Client: The target is arsenate reductase from Rhodobacterales, possibly just one domain of it: MKIYGLKNCDTCRKALKSMEGSLMVDIRTDGMPEGLLEQAYAQFGSKLLNTRSTTWRGLSEEERGGEPLALLRAHPALMKRPLIERDGELFLGWDQNTRAALGVS

My starting design is an 88-residue minibinder: SAEQLDEDQQEVSELKNNLNELLELAAEVEGDPAKMRKPKRLMRELMGDMRGFVRRLMRRPDAGSPEAREMRRKVRMMIRIIRRILRQ

Structure prediction before any mutation:
């Protein structure tokens, strides 16, 4: 089971601590497996894009109007985190629904 | 309610994540006043969000709960960090 996020992400740290045997992957320094971002976008759509982030607020209006997948490739910090992979399934975030789906809490 | 507390904790985590991103950005351009204008603007915006969150918690019936007090303390600490950077 892998947790994709950023090492300074509070929710990513909580997820890592709660799921024994999971591995944290820092998407800024280690990247993501080829095709995983596309798979995540196909499943979650616009929910994958964290428009509440300061990275998003720092984009121009022209940039924000661009294709979401291209934005996510250019700005890893725009991806809503954590993105969790378990046995080929993807989960997004660390809210109560995500924790329940993963058998945590 | 447990759902409301969970939502509030998620917001605190989101505010903290945004601050961490800005601290990294500021560190990358440290020493260049022209390049610091954008990070400082974003920090002011984030501080506004933090203050709004604190105000919303203060208006709720459970404002005096230990959980609500702790969340406000954490967010106020983050506000102080931003204010320190903005004074530089």
């Amino acid at each position: 089971m892998k947790i994709y996020g950023l090492k300074n992400c509070d929710t990513c740290r909580k997820a890592l601590k709660s799921m024994e045997g999971s591995l944290m992957v820092d998407i800024r320094t280690d990247g993501m497996p080829e095709g995983l971002l596309e798979q995540a976008y196909a499943q979650f759509g616009s929910k994958l894009l964290n428009t509440r982030s300061t990275t998003w607020r720092g984009l121009s209006e022209e940039e924000r109007g661009g294709e979401p997948l291209a934005l996510l490739r250019a700005h890893p910090a725009l991806m809503k985190r954590p993105l969790i992979e378990r046995d080929g399934e993807l989960f997004l975030g660390w809210d109560q629904n995500t924790r329940a789906a993963l058998g945590v809490s | 309610s447990a759902e409301q507390l969970d939502e509030d904790q998620q917001e605190v985590s989101e505010l903290k994540n945004n601050l961490n991103e800005l601290l990294e950005l500021a560190a990358e351009v440290e020493g260049d006043p022209a390049k610091m204008r954008k990070p400082k603007r974003l920090m002011r915006e984030l501080m506004g969000d933090m203050r709004g969150f604190v105000r919303r918690l203060m208006r709720r019936p459970d404002a005096g709960s230990p959980e609500a007090r702790e969340m406000r303390r954490k967010v106020r600490m983050m506000i102080r960090i931003i204010r320190r950077i903005l004074r530089q």

How does it sit?

Consultant: Every structure and outcome here is a computed prediction, with no assay behind it. The binder's first helix lays mostly polar side chains across the target's Asn8 to Lys14 stretch, its Asn50 to Thr55 segment and the region around its Trp94. The second helix rests against the target's Arg57 and Gly58. Each trial edits the template, meaning the best binder so far.

Client: The first trial is S13T+L22F. Binder Ser13 hydrogen-bonds to the target's Asp10 and Lys14, and binder Leu22 packs against its Thr54. Is the variant predicted to bind more strongly than the template?

Consultant: No, far more weakly. The model cannot place it reliably on the target. Both edits add bulk at contact points, so crowding is plausible, but their effects cannot be separated.

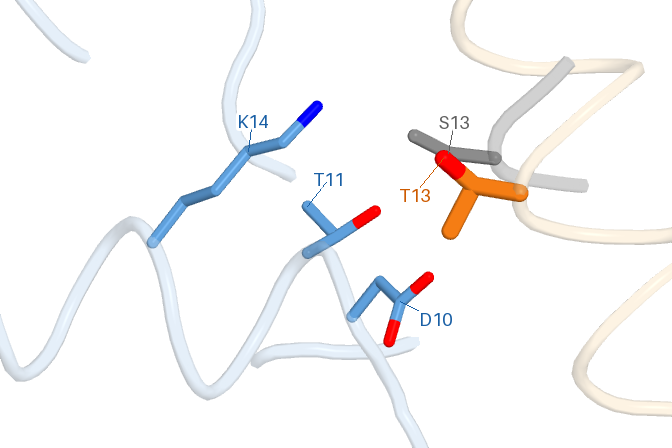
S13T beside target Asp10, Thr11 and Lys14, with the old side chain gray, the new one orange and target residues blue. The close-ups each come from a single predicted structure, whose polar contacts are dashed; the discussion ignores those that don't recur across predictions.

Client: In K38H+D49R, binder Lys38 hydrogen-bonds to the backbone of target Gly58, and binder Asp49 forms a salt bridge with target Arg57. Tighter or looser predicted binding?

Consultant: Looser. The histidine only grazes Gly58. The new arginine hydrogen-bonds to the backbone of target Arg52, but puts positive charge near both Arg52 and Arg57. Trading attraction for repulsion probably contributes.

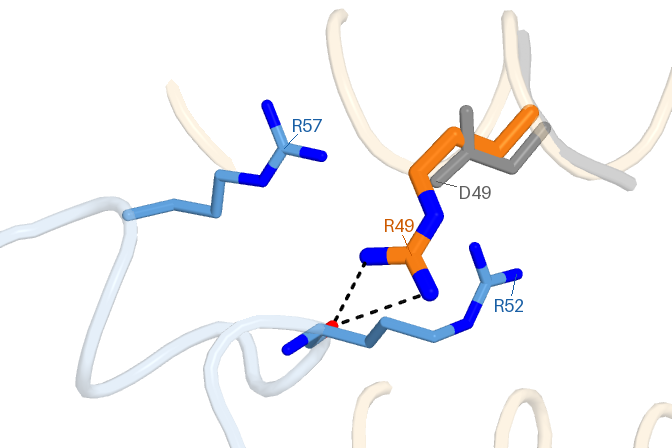
D49R with target Arg52 and Arg57.

Client: Take E14D+L22F. Binder Glu14 hydrogen-bonds to target Asn50, and Leu22 lies against target Thr54. In the model, does this tighten or loosen the complex?

Consultant: It loosens it greatly, leaving no dependable pose. Aspartate may be too short to reach Asn50. Phe22 recurs, which makes it a suspect, though neither trial isolates it.

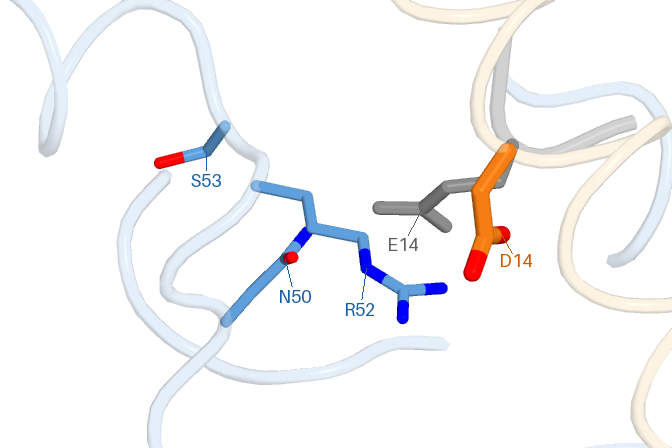
E14D near target Asn50, Arg52 and Ser53.

Client: L22Q+L42P replaces the binder leucines that pack on target Thr54 and on target Arg57 and Gly58, respectively. Is the predicted effect beneficial, detrimental or neutral?

Consultant: Detrimental. Gln22 keeps the packing and adds a hydrogen bond to Thr54, but Pro42 only brushes that threonine, and binder Lys38 loses Gly58. Proline may distort the second helix, masking any benefit from glutamine.

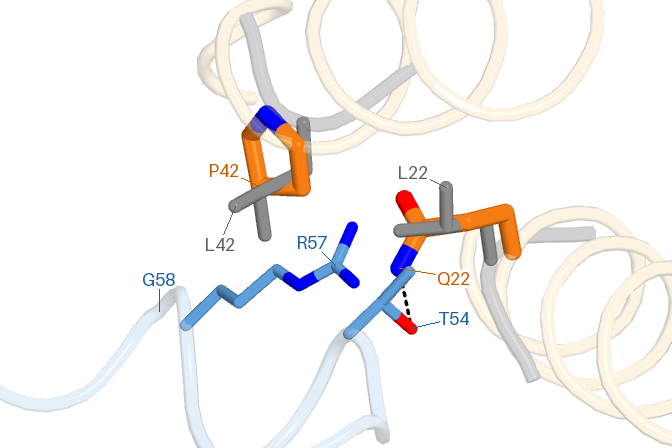
L22Q+L42P with target Thr54, Arg57 and Gly58.

Client: What about E21W+E45D? Binder Glu21 hydrogen-bonds to the target's Thr54 and Thr55 and pairs with its Arg81, while Glu45 hardly reaches its Arg57. Is this a stronger binder in the prediction?

Consultant: No, much weaker, with no trustworthy placement. A bulky, uncharged tryptophan seems ill suited to that polar network, although shortening Glu45 could also matter.

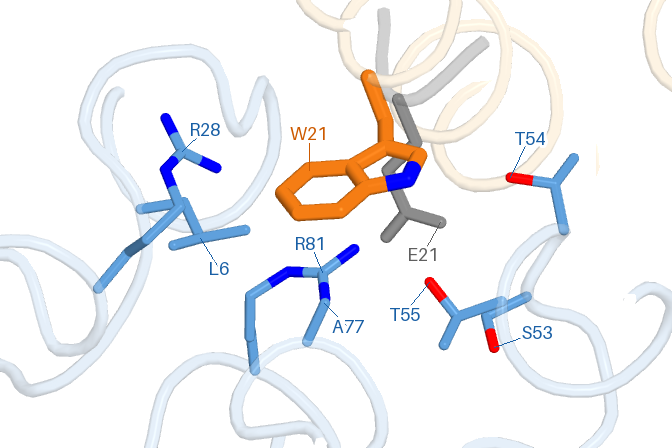
E21W among target Arg28, Thr54, Thr55 and Arg81.

Client: Now Q10S+S13Q. Binder Gln10 hydrogen-bonds to the backbone of target Trp94, and Ser13 to the target's Asp10 and Lys14. Should I expect tighter or looser binding?

Consultant: Far looser, and the model settles on no clear arrangement. Serine may fall short of Trp94, glutamine may crowd the space Ser13 fills, or both.

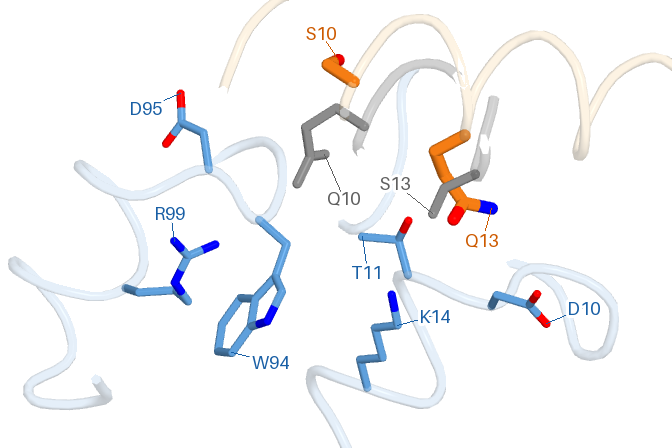
Q10S+S13Q with target Asp10, Lys14 and Trp94.

Client: Next is N18D. Binder Asn18 hydrogen-bonds to the backbone of the target's Arg52 and Thr54, and packs on its Ser53 and Thr54. Does the modelled complex tighten or loosen?

Consultant: It loosens. Asp18 retains only the Thr54 packing, and binder Glu14 loses its bond to target Asn50. Aspartate lacks the amide's hydrogen-bond donor, which may matter in this template.

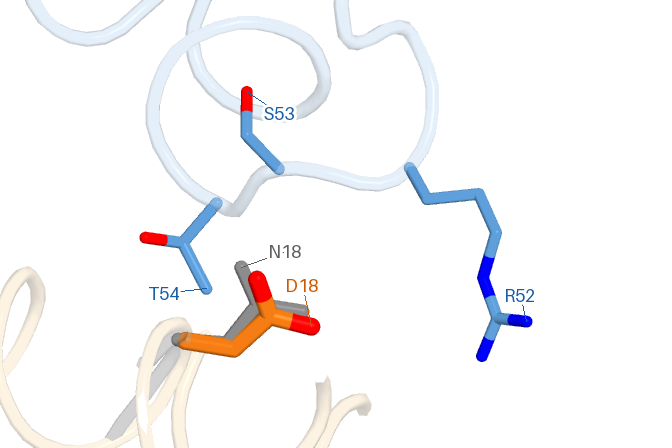
N18D beside target Arg52, Ser53 and Thr54.

Client: In D6F+L42S, binder Asp6 bonds to the backbone of target Gln96 and forms a salt bridge with target Arg99. Leu42 covers the target's Arg57 and Gly58. Which label does the prediction earn: beneficial, detrimental or neutral?

Consultant: Strongly detrimental, without a credible pose. Phenylalanine cannot form the salt bridge and serine offers little packing surface, so either could be responsible.

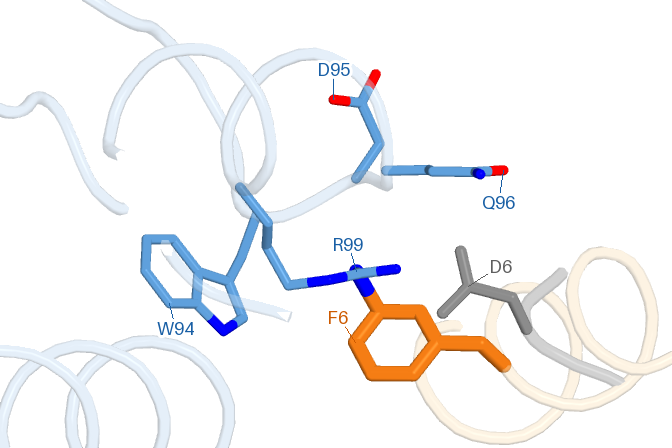
D6F near target Gln96 and Arg99.

Client: And D6L alone, replacing that same partner of target Gln96 and Arg99? Is it predicted to be stronger than the template?

Consultant: No, far weaker, and again it cannot be placed with confidence. This time one edit suffices. Leucine is fairly close to aspartate in shape, so the missing charge and hydrogen bonding are the likely cause, which would fit phenylalanine too.

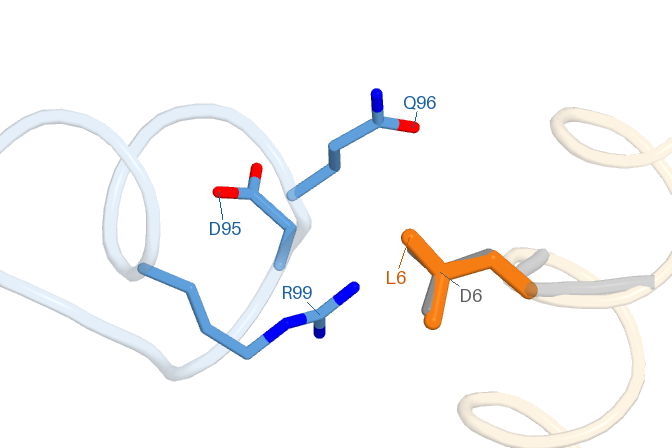
D6L laid onto the earlier design's pose, with target Asp95, Gln96 and Arg99.

Client: L25K+G52R changes binder Leu25 and Gly52, neither of which steadily touches the target. Tighter or looser in the model?

Consultant: Tighter, so this becomes the template. Lys25 just skims target Thr55, and the binder's new Arg52 makes no lasting contact. The contacts don't explain the gain. Replacing glycine might steady the second helix, but neither edit can be credited alone.

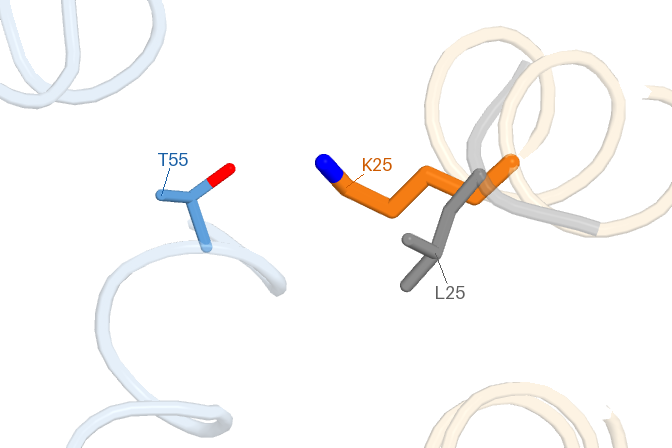
L25K near target Thr55.

Client: Then N18D+E30A. Binder Asn18 sits against the target's Arg52 to Thr54 stretch, and Glu30 lies in a binder loop without steady target contact. Does the computed complex tighten or loosen?

Consultant: It tightens, and both edits carry forward. Asp18 packs on target Ser53 and Thr54 and hydrogen-bonds to Thr54's backbone and side chain, while Ala30 stays clear of the target. N18D alone scores against the starting design as a loss, so its effect may depend on the surrounding sequence, or E30A may supply the gain.

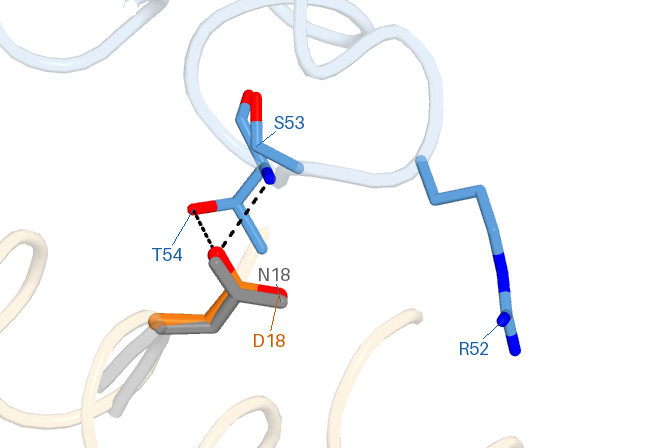
N18D with target Arg52, Ser53 and Thr54.

Client: Consider L22E, at the binder leucine that packs on target Thr54. Beneficial, detrimental or neutral for predicted binding?

Consultant: Highly beneficial, and it joins the template. Glu22 keeps the packing and adds a hydrogen bond to Thr54. Threonine has both a methyl and a hydroxyl, and glutamate can plausibly serve both. Gln22 makes similar contacts, but its pairing with L42P leaves open whether the charge matters.

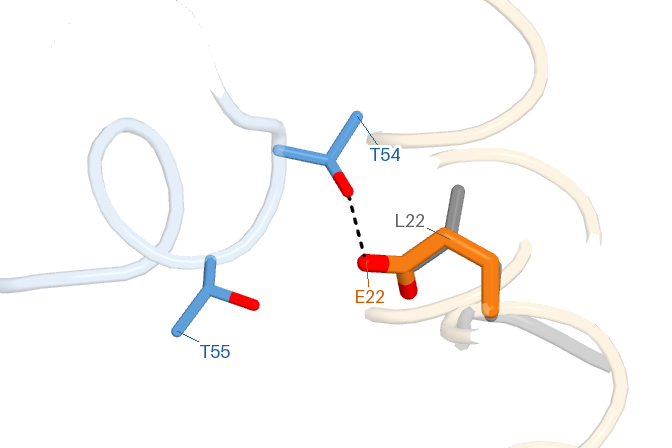
L22E beside target Thr54 and Thr55.

Client: How about E11D? Binder Glu11 pairs with target Arg52 in the starting design, but has no steady contact in this template. Is the variant expected to be stronger?

Consultant: No, about equivalent, so Glu11 stays. Asp11 only grazes that arginine. With so little contact, the acid's length seems unimportant.

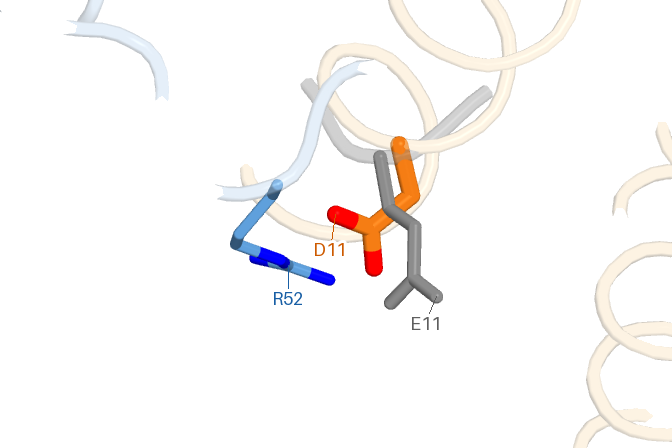
E11D near target Arg52.

Client: In E22P+L42M, binder Glu22 bonds to and packs on target Thr54, and Leu42 rests on the target's Arg57 and Gly58. Tighter or looser, by prediction?

Consultant: Much looser, with no reliable docking. Proline cannot make glutamate's hydrogen bond and may bend the first helix. Methionine's share is unknown.

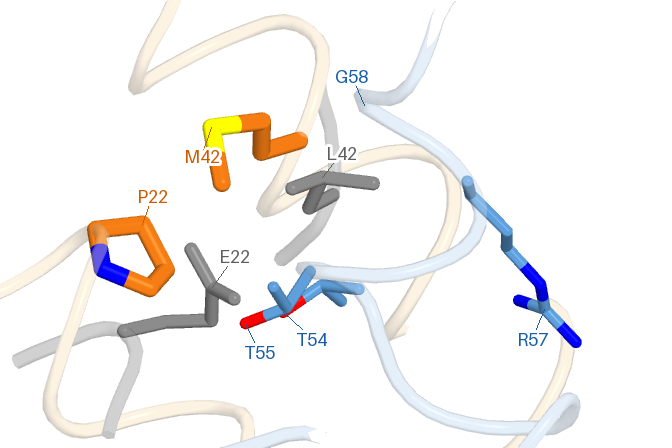
E22P+L42M with target Thr54, Thr55, Arg57 and Gly58.

Client: Take P39V+E45Y. Binder Pro39 has no steady target contact, while Glu45 now forms a salt bridge with target Arg57. Does the modelled complex tighten or loosen?

Consultant: It loosens sharply, and no convincing pose emerges. The cause could be the lost salt bridge, a reshaped second helix, or both.

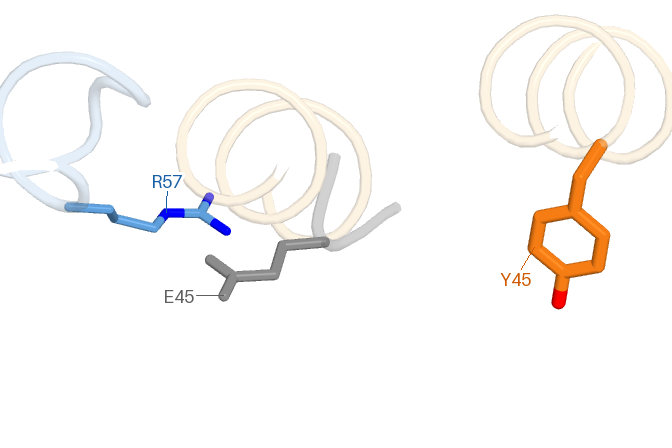
E45Y laid onto the earlier design's pose, with target Arg57.

Client: And E45Y by itself, replacing that partner of target Arg57? Is its predicted label beneficial, detrimental or neutral?

Consultant: Neutral, and the template stands. Tyr45 scarcely touches Arg57, so this salt bridge looks dispensable. That points to P39V, alone or in combination, in the previous trial. Pro39 may help shape the binder.

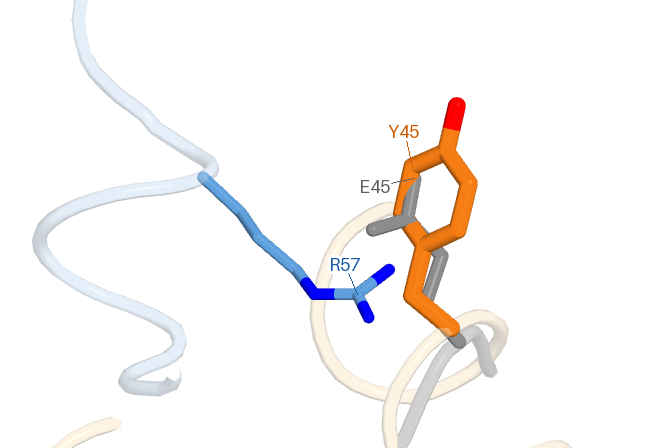
E45Y beside target Arg57.

Client: Next, E14Q. In this template, binder Glu14 only brushes target Asn50. Does the model make this a stronger binder?

Consultant: No, roughly equivalent, so it is not kept. Gln14 hydrogen-bonds to Asn50, but a bond that competes with water may add little.

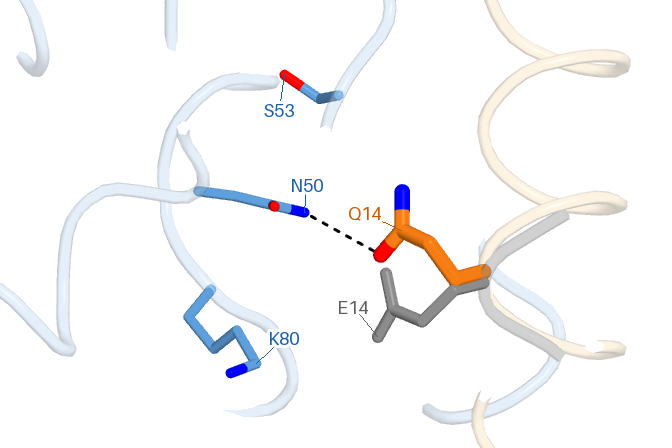
E14Q with target Asn50, Ser53 and Lys80.

Client: E11D+E45Y combines changes at binder Glu11, which lacks a steady contact, and Glu45, paired with target Arg57. Tighter or looser predicted binding?

Consultant: Neither, really, and the template is unchanged. Asp11 grazes target Arg52, and Tyr45 packs against Arg57. The edits appear as tolerable together as apart.

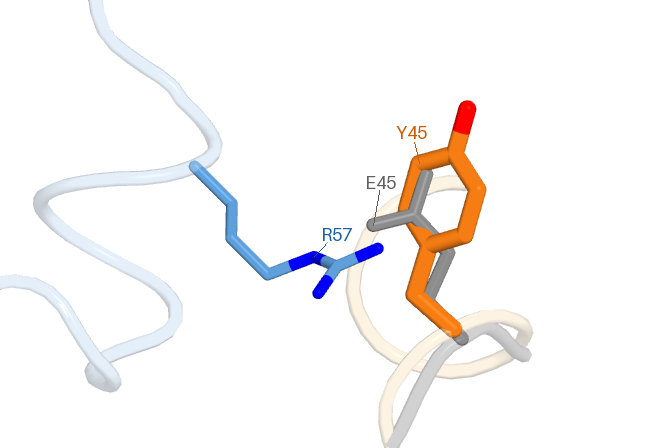
E45Y with target Arg57.

Client: Now E21M+K25P. Binder Glu21 currently hydrogen-bonds to the target's Asn8, pairs with its Arg28 and packs on its Ala77. Lys25 skims its Thr55. In the model, does the complex tighten or loosen?

Consultant: It loosens greatly. Met21 packs on Arg28 and Ala77 without the polar bonds, and Pro25 has no steady contact. The first helix also changes partners. Binder Ser13 trades target Asp10 and Lys14 for the backbone of Thr11, binder Asn17 loses its bond to Asp10, and both Asn17 and binder Glu14 meet target Arg81. The lost acid and the proline could each contribute.

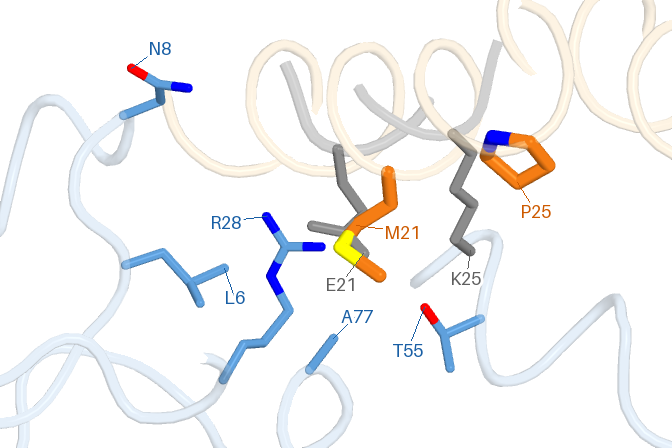
E21M+K25P with target Asn8, Arg28, Thr55 and Ala77.

Client: Which design comes out best overall?

Consultant: The one carrying N18D+L22E+L25K+E30A+G52R, predicted to bind far better than the start, with a confidently modelled interface: SAEQLDEDQQEVSELKNDLNEELEKAAEVAGDPAKMRKPKRLMRELMGDMRRFVRRLMRRPDAGSPEAREMRRKVRMMIRIIRRILRQ

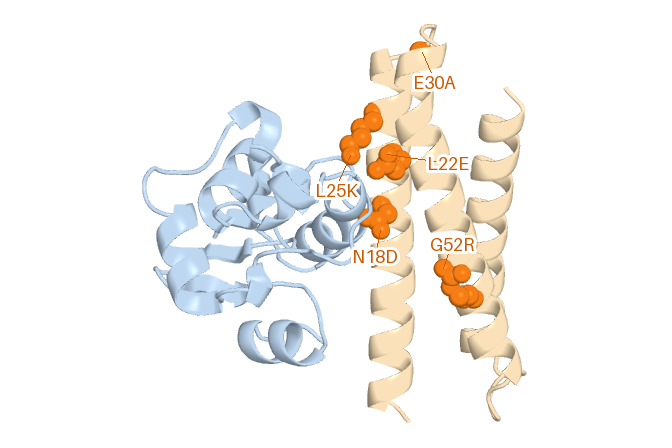
The whole final complex, with the target pale blue, the binder pale orange and side chains that differ from the start as orange spheres.

Client: So what does this target want from a binder?

Consultant: The predictions favor a polar first helix with well-placed acids. The clearest single-edit evidence supports Asp6, facing target Gln96 and Arg99, and Glu22, which both packs on and bonds to target Thr54. Binder Asp18 also meets that threonine, though its value seems to depend on context.

The modelled interface also uses binder Glu21 and Glu24 against the target's Asn8 and Arg28, and Gln10 against its Trp94 backbone. Small, polar Ser13 joins Lys16, Asn17 and Asn20 along the target's Asn8 to Lys14 stretch. On the binder's second helix, Leu42 and Leu46 provide packing, Lys38 reaches target Gly58, and Asp49 pairs with target Arg57. Binder positions 11, 14 and 45 tolerate E11D, E14Q and E45Y.

The predictions argue against a hydrophobic residue at binder position 6. Less certainly, since those edits come in pairs, they disfavor aromatic bulk at 21 or 22, larger side chains at 13, positive charge at 49, new prolines in the helices and replacing Pro39.